The target was a bacterial plasmid stabilization system protein.

Target sequence: MSSSKFEIKVDPKASRDIKKLQYANPTVTKRIVKLIDSLSFNPYSGKHLKGKKQGCYSLRSGDYRIIYEVHSPQKVVHIIRIGHRKDIYR

Starting nanobody, numbered sequentially along its chain: QVKLEESGGGLVQAGGSLRLSCAASGRTLLLFYMGWFRQTPGKERELVAAISYTGSSIHYADSVKGRFTISRDNAKSTVYLQMNSLKPEDTAVYYCAARLLGESDYYWGPGTQVTVSS

Computed backbone of the complex, before any changes:
């Protein structure tokens, strides 16, 4: 328990992403949820994405990616997309 | 879509302990943020404790910190609230609540009465 803990918020698109993944690949989903859960305490553990998106990061689990933003003043991690690396850049 | 059922409530003397359980059916708890809420007559439900999807993040109301422990066993589709050093002011109906990842609304159990006598 820590006062620096971040709240996890999930974009509607990411919610649909994870629901589809749960149906198609439950084992990968378990790994992904563990990574999402870990972001409460380690929000900057992902690779910082380059370009125009401020605070945007990517965590990887094999061929899968979690795309998220970190909103430091509000202590929020906003999960944007979850998916296979081949699909997530479409 | 998920159904919740609490158990373990009852009457206990001040200083005593109770362990509440919340059994889920319909689907696994992996994608659910889980919590315990309580309500006394004439007041709104208040959050008592919350636990994240795999249990890595836990929150307690200030009034119960150090006395209550929330835990989850996703394999058994069950969430627990261990309540120690109970006080009369802990008397309430306790509700198990589940919020699916990405949604804002909770699914609620029917509640279980906890009564702490002085």
């Amino acid at each position: 328990m820590s006062s620096s803990k971040f709240e996890i918020k999930v974009d509607p698109k990411a919610s649909r992403d994870i629901k589809k993944l749960q149906y198609a690949n439950p084992t990968v989903t378990k790994r992904i949820v563990k990574l999402i859960d870990s972001l409460s305490f380690n929000p900057y553990s992902g690779k910082h994405l380059k370009g125009k998106k401020q605070g945007c990061y990517s965590l990887r689990s094999g061929d899968y990616r979690i795309i998220y933003e970190v909103h430091s003043p509000q202590k929020v991690v906003h999960i944007i997309r979850i998916g296979h690396r081949k699909d997530i850049y479409r | 879509q998920v159904k919740l059922e609490e158990s373990g409530g009852g009457l206990v003397q001040a200083g005593g302990s109770l362990r509440l359980s919340c059994a889920a059916s319909g689907r696994t708890l992996l994608l659910f943020y889980m919590g315990w809420f309580r309500q006394t007559p004439g007041k709104e439900r208040e959050l008592v404790a919350a636990i994240s999807y795999t249990g890595s993040s836990i929150h307690y109301a200030d009034s119960v910190k150090g006395r209550f422990t929330i835990s989850r066993d996703n394999a058994k589709s069950t969430v627990y609230l261990q309540m120690n050093s109970l006080k009369p002011e802990d008397t309430a109906v306790y509700y198990c609540a589940a919020r699916l990842l990405g949604e804002s609304d909770y699914y609620w159990g029917p509640g279980t009465q906890v009564t702490v006598s002085s």

All structures and binding effects described here were predicted by computer, and none was measured in an experiment.

## Design 1: S56Q

The swap S56Q lengthened a side chain in the binder's CDR2 loop, where Ser56 had hydrogen-bonded to target Asp37. The prediction was that S56Q strengthened binding, and this design became the baseline.

Gln56 hydrogen-bonded to the backbone of target Lys34 and rested against Asp37 and Ser38. Its extra reach probably let it lie along the helix while still finding a polar partner.

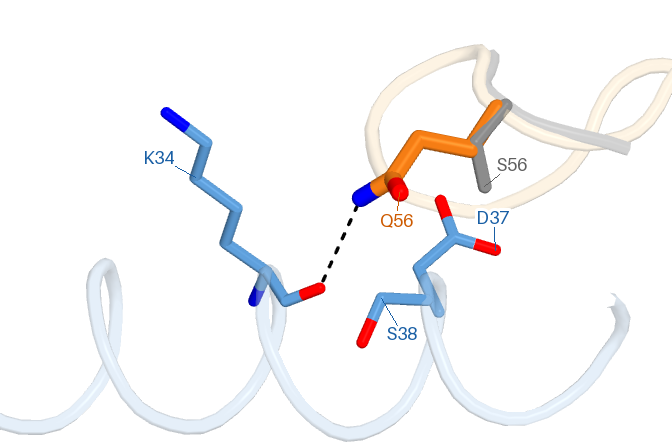
S56Q, with the old side chain in gray, the new one in orange, and target Lys34, Asp37 and Ser38 in blue. The close-ups each come from a single predicted structure, whose polar contacts are dashed; the text follows the consensus of the predictions, so the two can differ.

## Design 2: I58T

I58T put a smaller, more polar residue in place of CDR2's Ile58, which had no consistent target contact in the baseline. Think of I58T as a large downgrade to predicted binding. It was not kept.

The complex could not be modelled reliably, so the contacts offered no explanation.

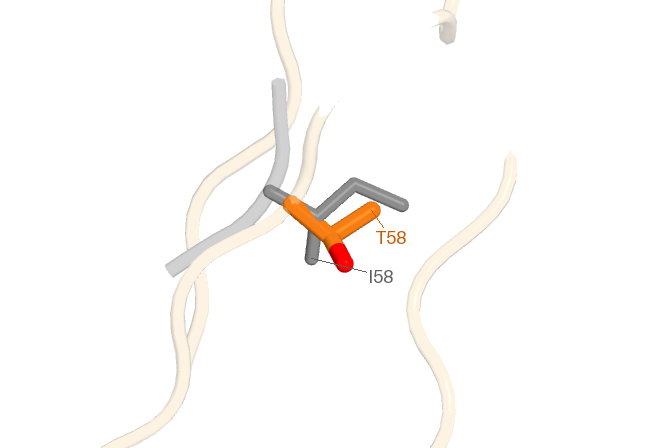
I58T, with no target residue near enough to be drawn.

## Design 3: L30Y

In CDR1, L30Y replaced a leucine that lay against target Thr29, Lys30 and Val33. With this swap, the binder ended up with much weaker predicted binding, and Leu30 stayed.

Tyr30 leaned on target Gln22 instead. Elsewhere, binder Leu101 gained contact with target Ile18, while binder Glu103 lost its salt bridge to target Lys19. In this background, the larger ring may have shifted how the binder sat.

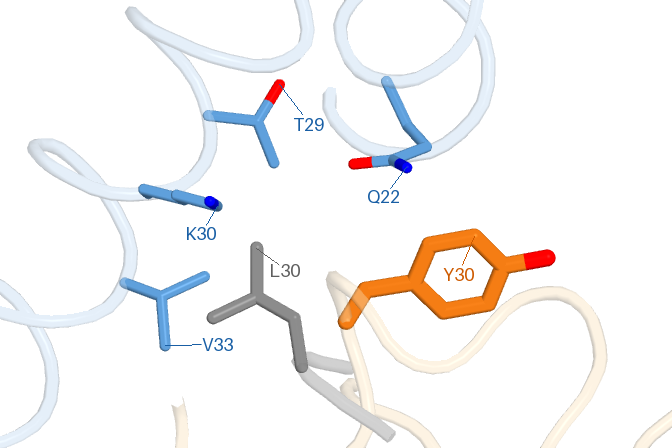
L30Y beside target Gln22, Thr29, Lys30 and Val33.

## Design 4: L101Y+E103T

L101Y+E103T altered CDR3, where Leu101 touched target Val10 and Glu103 formed the salt bridge to target Lys19. The pair was predicted to weaken binding greatly and was dropped.

No dependable binding arrangement emerged. Threonine could not supply glutamate's charge, and tyrosine may have crowded a nonpolar site, but neither swap was tested alone.

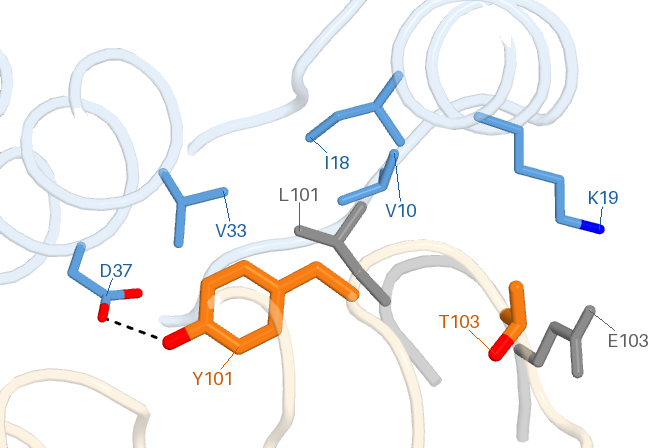
L101Y+E103T with target Val10, Ile18, Lys19, Val33 and Asp37.

## Design 5: S57G+G102V

S57G+G102V changed CDR2's Ser57, which hydrogen-bonded to target Lys5, and CDR3's Gly102, which only grazed target Val10 and Ser15. This amounted to a steep downgrade in modelled binding, so the baseline stood.

The binder's placement became uncertain. Removing the serine hydroxyl could have mattered, as could changing which loop positions had glycine's backbone freedom.

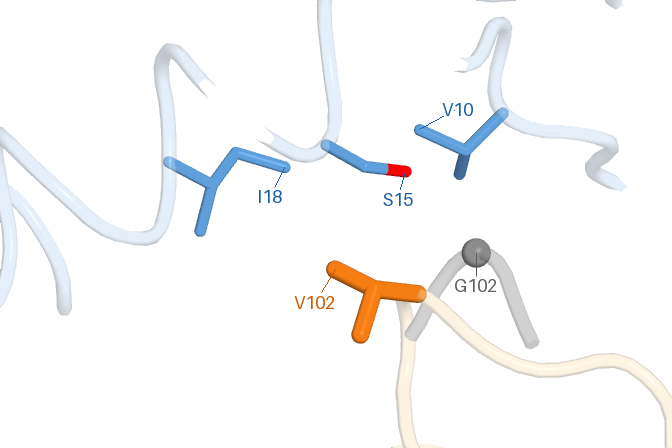
G102V near target Val10, Ser15 and Ile18.

## Design 6: L31E+Q56L

L31E+Q56L replaced CDR1's Leu31, which rested on target Gln22, and binder Gln56, which bonded to the target's Lys34 backbone and touched Asp37 and Ser38. The binder came out with far poorer computed binding, and neither swap was retained.

Glu31 found no lasting partner. Leu56 lay against target Ser38 and Phe41 but could not form glutamine's hydrogen bond, and binder Ser57 lost its bond to target Lys5. Losses in either loop may have contributed.

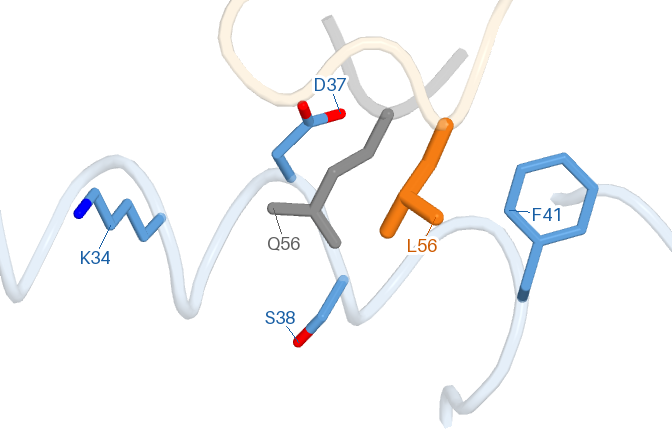
Q56L alongside target Lys34, Asp37, Ser38 and Phe41.

## Design 7: L100Y

L100Y introduced an aromatic ring into CDR3, where Leu100 sat against target Lys19. The prediction was that L100Y weakened binding, which left the baseline unchanged.

Tyr100 sat against the same lysine, so the contacts did not account for the decline.

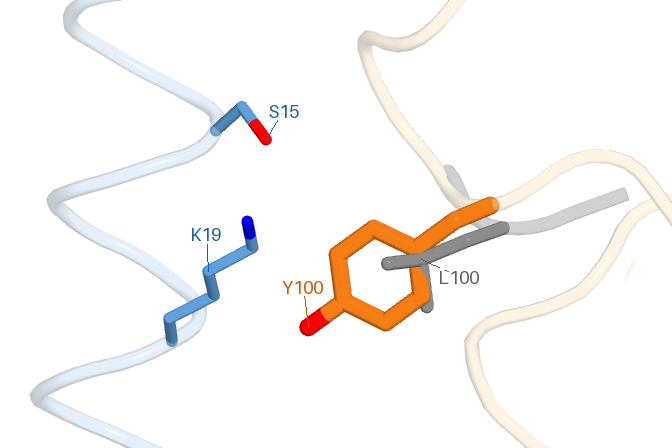
L100Y next to target Ser15 and Lys19.

## Design 8: L30I+S52Y

L30I+S52Y changed binder Leu30, which contacted target Thr29, Lys30 and Val33, and CDR2's Ser52, which hydrogen-bonded to target Asp37. Think of the pair as a major downgrade to expected binding. Both swaps were discarded.

The modelled complex was too uncertain to interpret. Tyrosine may have been too bulky to substitute for serine beside Asp37, though the altered branching at position 30 could also have hurt.

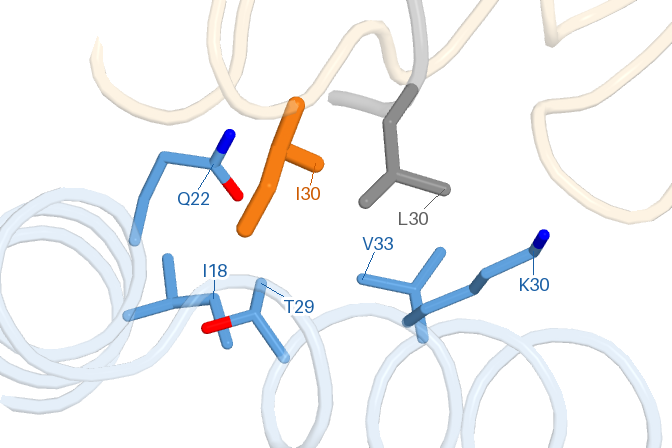
L30I, overlaid on the baseline's pose, with target Ile18, Gln22, Thr29, Lys30 and Val33.

## Design 9: T54K+L100Q

T54K+L100Q replaced binder Leu100, the neighbour of target Lys19, and CDR2's Thr54. That threonine touched target Val33 and Lys34 and held Asp37 through backbone and side-chain hydrogen bonds. The binder ended up far worse in predicted binding, and the baseline held.

No trustworthy pose was found. Lysine might seem a natural match for aspartate, but its long chain probably could not reproduce threonine's close hydrogen bonding. The contribution of L100Q remained unknown.

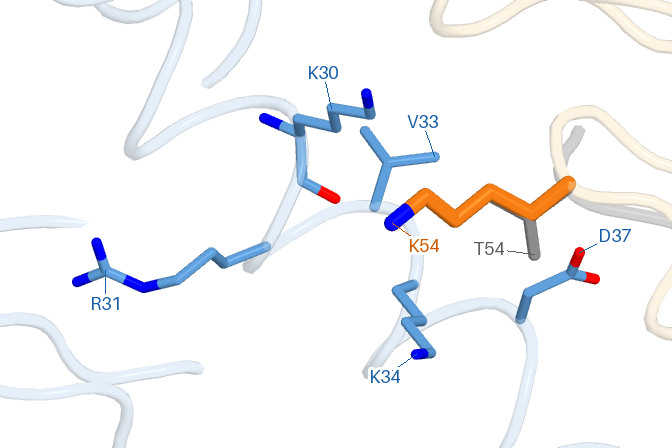
T54K, overlaid on the baseline's pose, with target Lys30, Arg31, Val33, Lys34 and Asp37.

## Design 10: S52H+Q56L

S52H+Q56L altered binder Ser52, bonded to target Asp37, and binder Gln56, which met target Lys34, Asp37 and Ser38. The calculation suggested that the pair sharply weakened binding, so it was set aside.

The binder could not be placed with confidence. Both swaps removed side chains that hydrogen-bonded to the same helix, which plausibly loosened CDR2's hold.

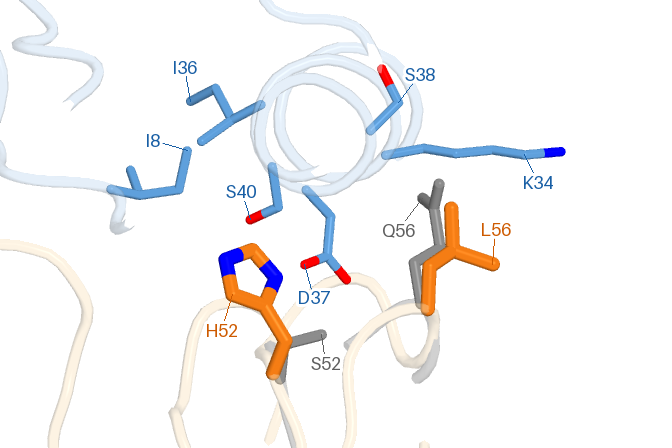
S52H+Q56L, overlaid on the baseline's pose, with target residues including Lys34, Asp37, Ser38 and Ser40.

## Design 11: L30Y+L100Y

L30Y+L100Y replaced both the binder leucine against target Thr29, Lys30 and Val33 and the one against target Lys19. Think of this combination as an upgrade to predicted binding. Both tyrosines joined Gln56 in the baseline.

Tyr30 now preserved leucine's contacts and added a hydrogen bond to target Gln22, while Tyr100 stayed against Lys19. Binder Ile58 gained a backbone hydrogen bond to target Lys5, and binder Leu101 reached target Ile18.

Each swap had been unfavorable alone, so their effects were not additive. Together they may have seated the binder so that Tyr30 could use both its ring and its hydroxyl.

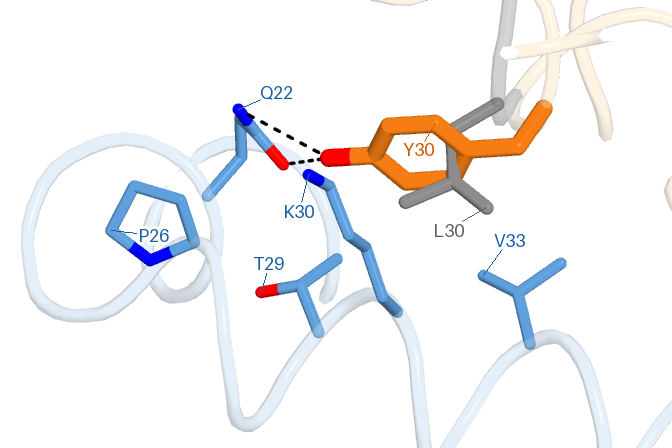
L30Y with target Gln22, Pro26, Thr29, Lys30 and Val33.

## Design 12: I58T+L101I

I58T+L101I changed binder Ile58, with its backbone bond to target Lys5, and binder Leu101, which touched target Val10 and Ile18 and made a backbone bond to Ser15. The binder ended up with better predicted binding, and both swaps entered the baseline.

Thr58 and Ile101 kept the same contacts, leaving the gain unexplained. Isoleucine may have fitted the nonpolar patch more snugly, but it was never tested separately. I58T had fared very poorly on an earlier baseline, which suggested that its effect depended on the surrounding sequence.

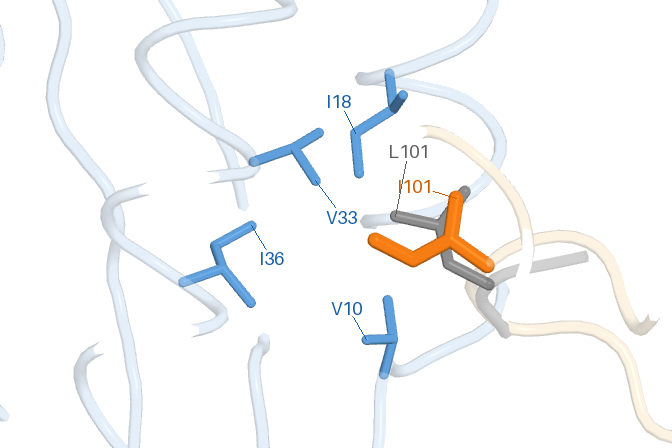
L101I among target Val10, Ile18, Val33 and Ile36.

## Design 13: Y30L+I101F

Y30L+I101F removed the binder tyrosine that bonded to target Gln22 and lay on Thr29, Lys30 and Val33. It also enlarged binder Ile101, which met target Val10, Ser15 and Ile18. The prediction was that these swaps greatly weakened binding, and neither was adopted.

Leu30 retained only target Lys30 and Val33. Phe101 kept isoleucine's contacts and also pressed against target Ser15, Ile36 and Ile82. Either the ring crowded the site, it seemed, or its wider contact failed to repay the losses at position 30.

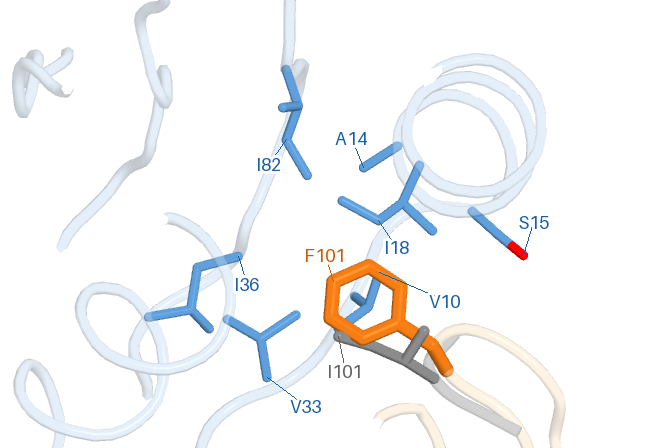
I101F with target residues including Val10, Ser15, Ile18, Ile36 and Ile82.

## Design 14: S52R

S52R placed a long, positive side chain where binder Ser52 had hydrogen-bonded to target Asp37. It amounted to a severe downgrade in computed binding, and serine stayed.

Arg52 bonded to target Ser40 instead and came close to the likewise positive target Lys5. Binder Gly55 lost its backbone bond to Asp37, although binder Ser57 gained contact with target Phe41. Charge repulsion and disruption around Asp37 were the likely costs. The latter would also fit the results with tyrosine and histidine here.

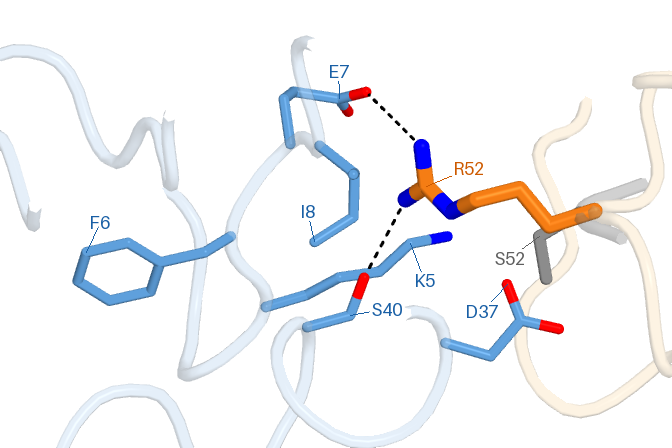
S52R with target residues including Lys5, Asp37 and Ser40.

## Design 15: Y30D+T54D

Y30D+T54D put negative charges at binder Tyr30, which contacted target Gln22, Thr29, Lys30 and Val33, and binder Thr54, which touched target Lys34 and bonded to Asp37. The binder came out far worse in modelled binding, so the baseline remained.

No reliable structure resulted. Asp54 may have repelled target Asp37, and Asp30 lacked tyrosine's broad packing surface, but their effects could not be separated.

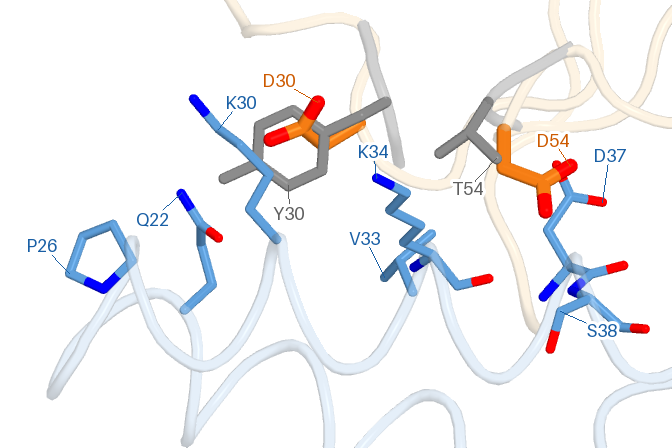
Y30D+T54D, overlaid on the baseline's pose, with target residues including Gln22, Lys30, Val33, Lys34 and Asp37.

## Design 16: Y30T+G55Q

Y30T+G55Q shortened binder Tyr30, which spanned target Gln22, Thr29, Lys30 and Val33, and added a side chain at CDR2's Gly55, whose backbone bonded to target Asp37. The pair was predicted to weaken binding substantially and was not kept.

Thr30 only brushed target Gln22 and Val33, and Gln55 made no stable contact. Binder Gln56 lost contact with target Ser38, while binder Leu31 picked up target Ile18. Threonine was probably too short, and the CDR2 turn may have needed glycine's flexibility.

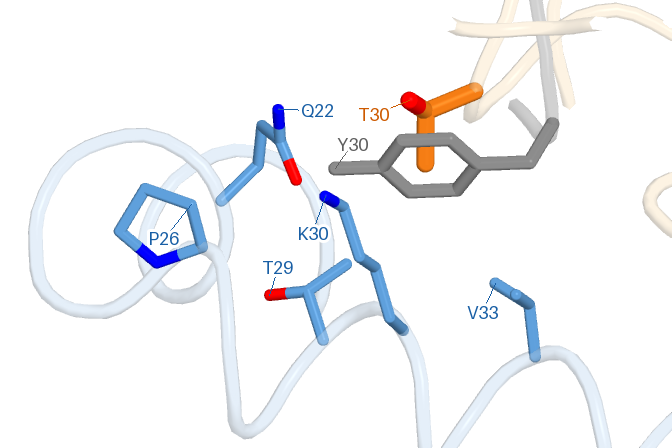
Y30T beside target Gln22, Pro26, Thr29, Lys30 and Val33.

## The resulting binder

Design 12 was the best overall. It carried L30Y+S56Q+I58T+L100Y+L101I and was predicted to bind far better than the starting nanobody, with a confidently modelled interface.

Final sequence: QVKLEESGGGLVQAGGSLRLSCAASGRTLYLFYMGWFRQTPGKERELVAAISYTGQSTHYADSVKGRFTISRDNAKSTVYLQMNSLKPEDTAVYYCAARYIGESDYYWGPGTQVTVSS

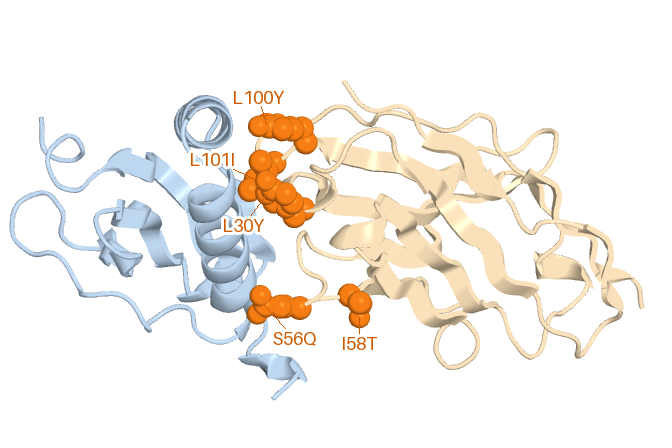
The whole final complex, with the target in pale blue, the binder in pale orange and the side chains that differ from the start as orange spheres.

## What the predictions favored

The predictions favored a compact, polar CDR2 around target Asp37. Binder Ser52 and Thr54 supplied small hydroxyl side chains, Gly55 offered its backbone, and Tyr53 lay against target Val33 and Asp37. A longer polar residue suited position 56, where glutamine reached the target's Lys34 backbone. Binder Ser57 and the backbone of Thr58 held target Lys5.

In CDR1, the preferred arrangement had Leu31 against target Gln22 and Tyr30 bonding to that glutamine while covering target Thr29, Lys30 and Val33. Tyr30 was favored only in company with binder Tyr100. In CDR3, Tyr100 and the negative Glu103 engaged target Lys19, while a branched nonpolar residue at 101 suited target Val10 and Ile18.

The clearest thing to avoid was arginine at binder position 52. Designs also fared badly with other bulky residues at 52, a charge at 31 or 54, a short polar residue at 30, leucine at 56, an aromatic ring at 101, or the loss of Gly55 or Gly102. Those warnings all came from paired swaps, so they were less certain for any single position.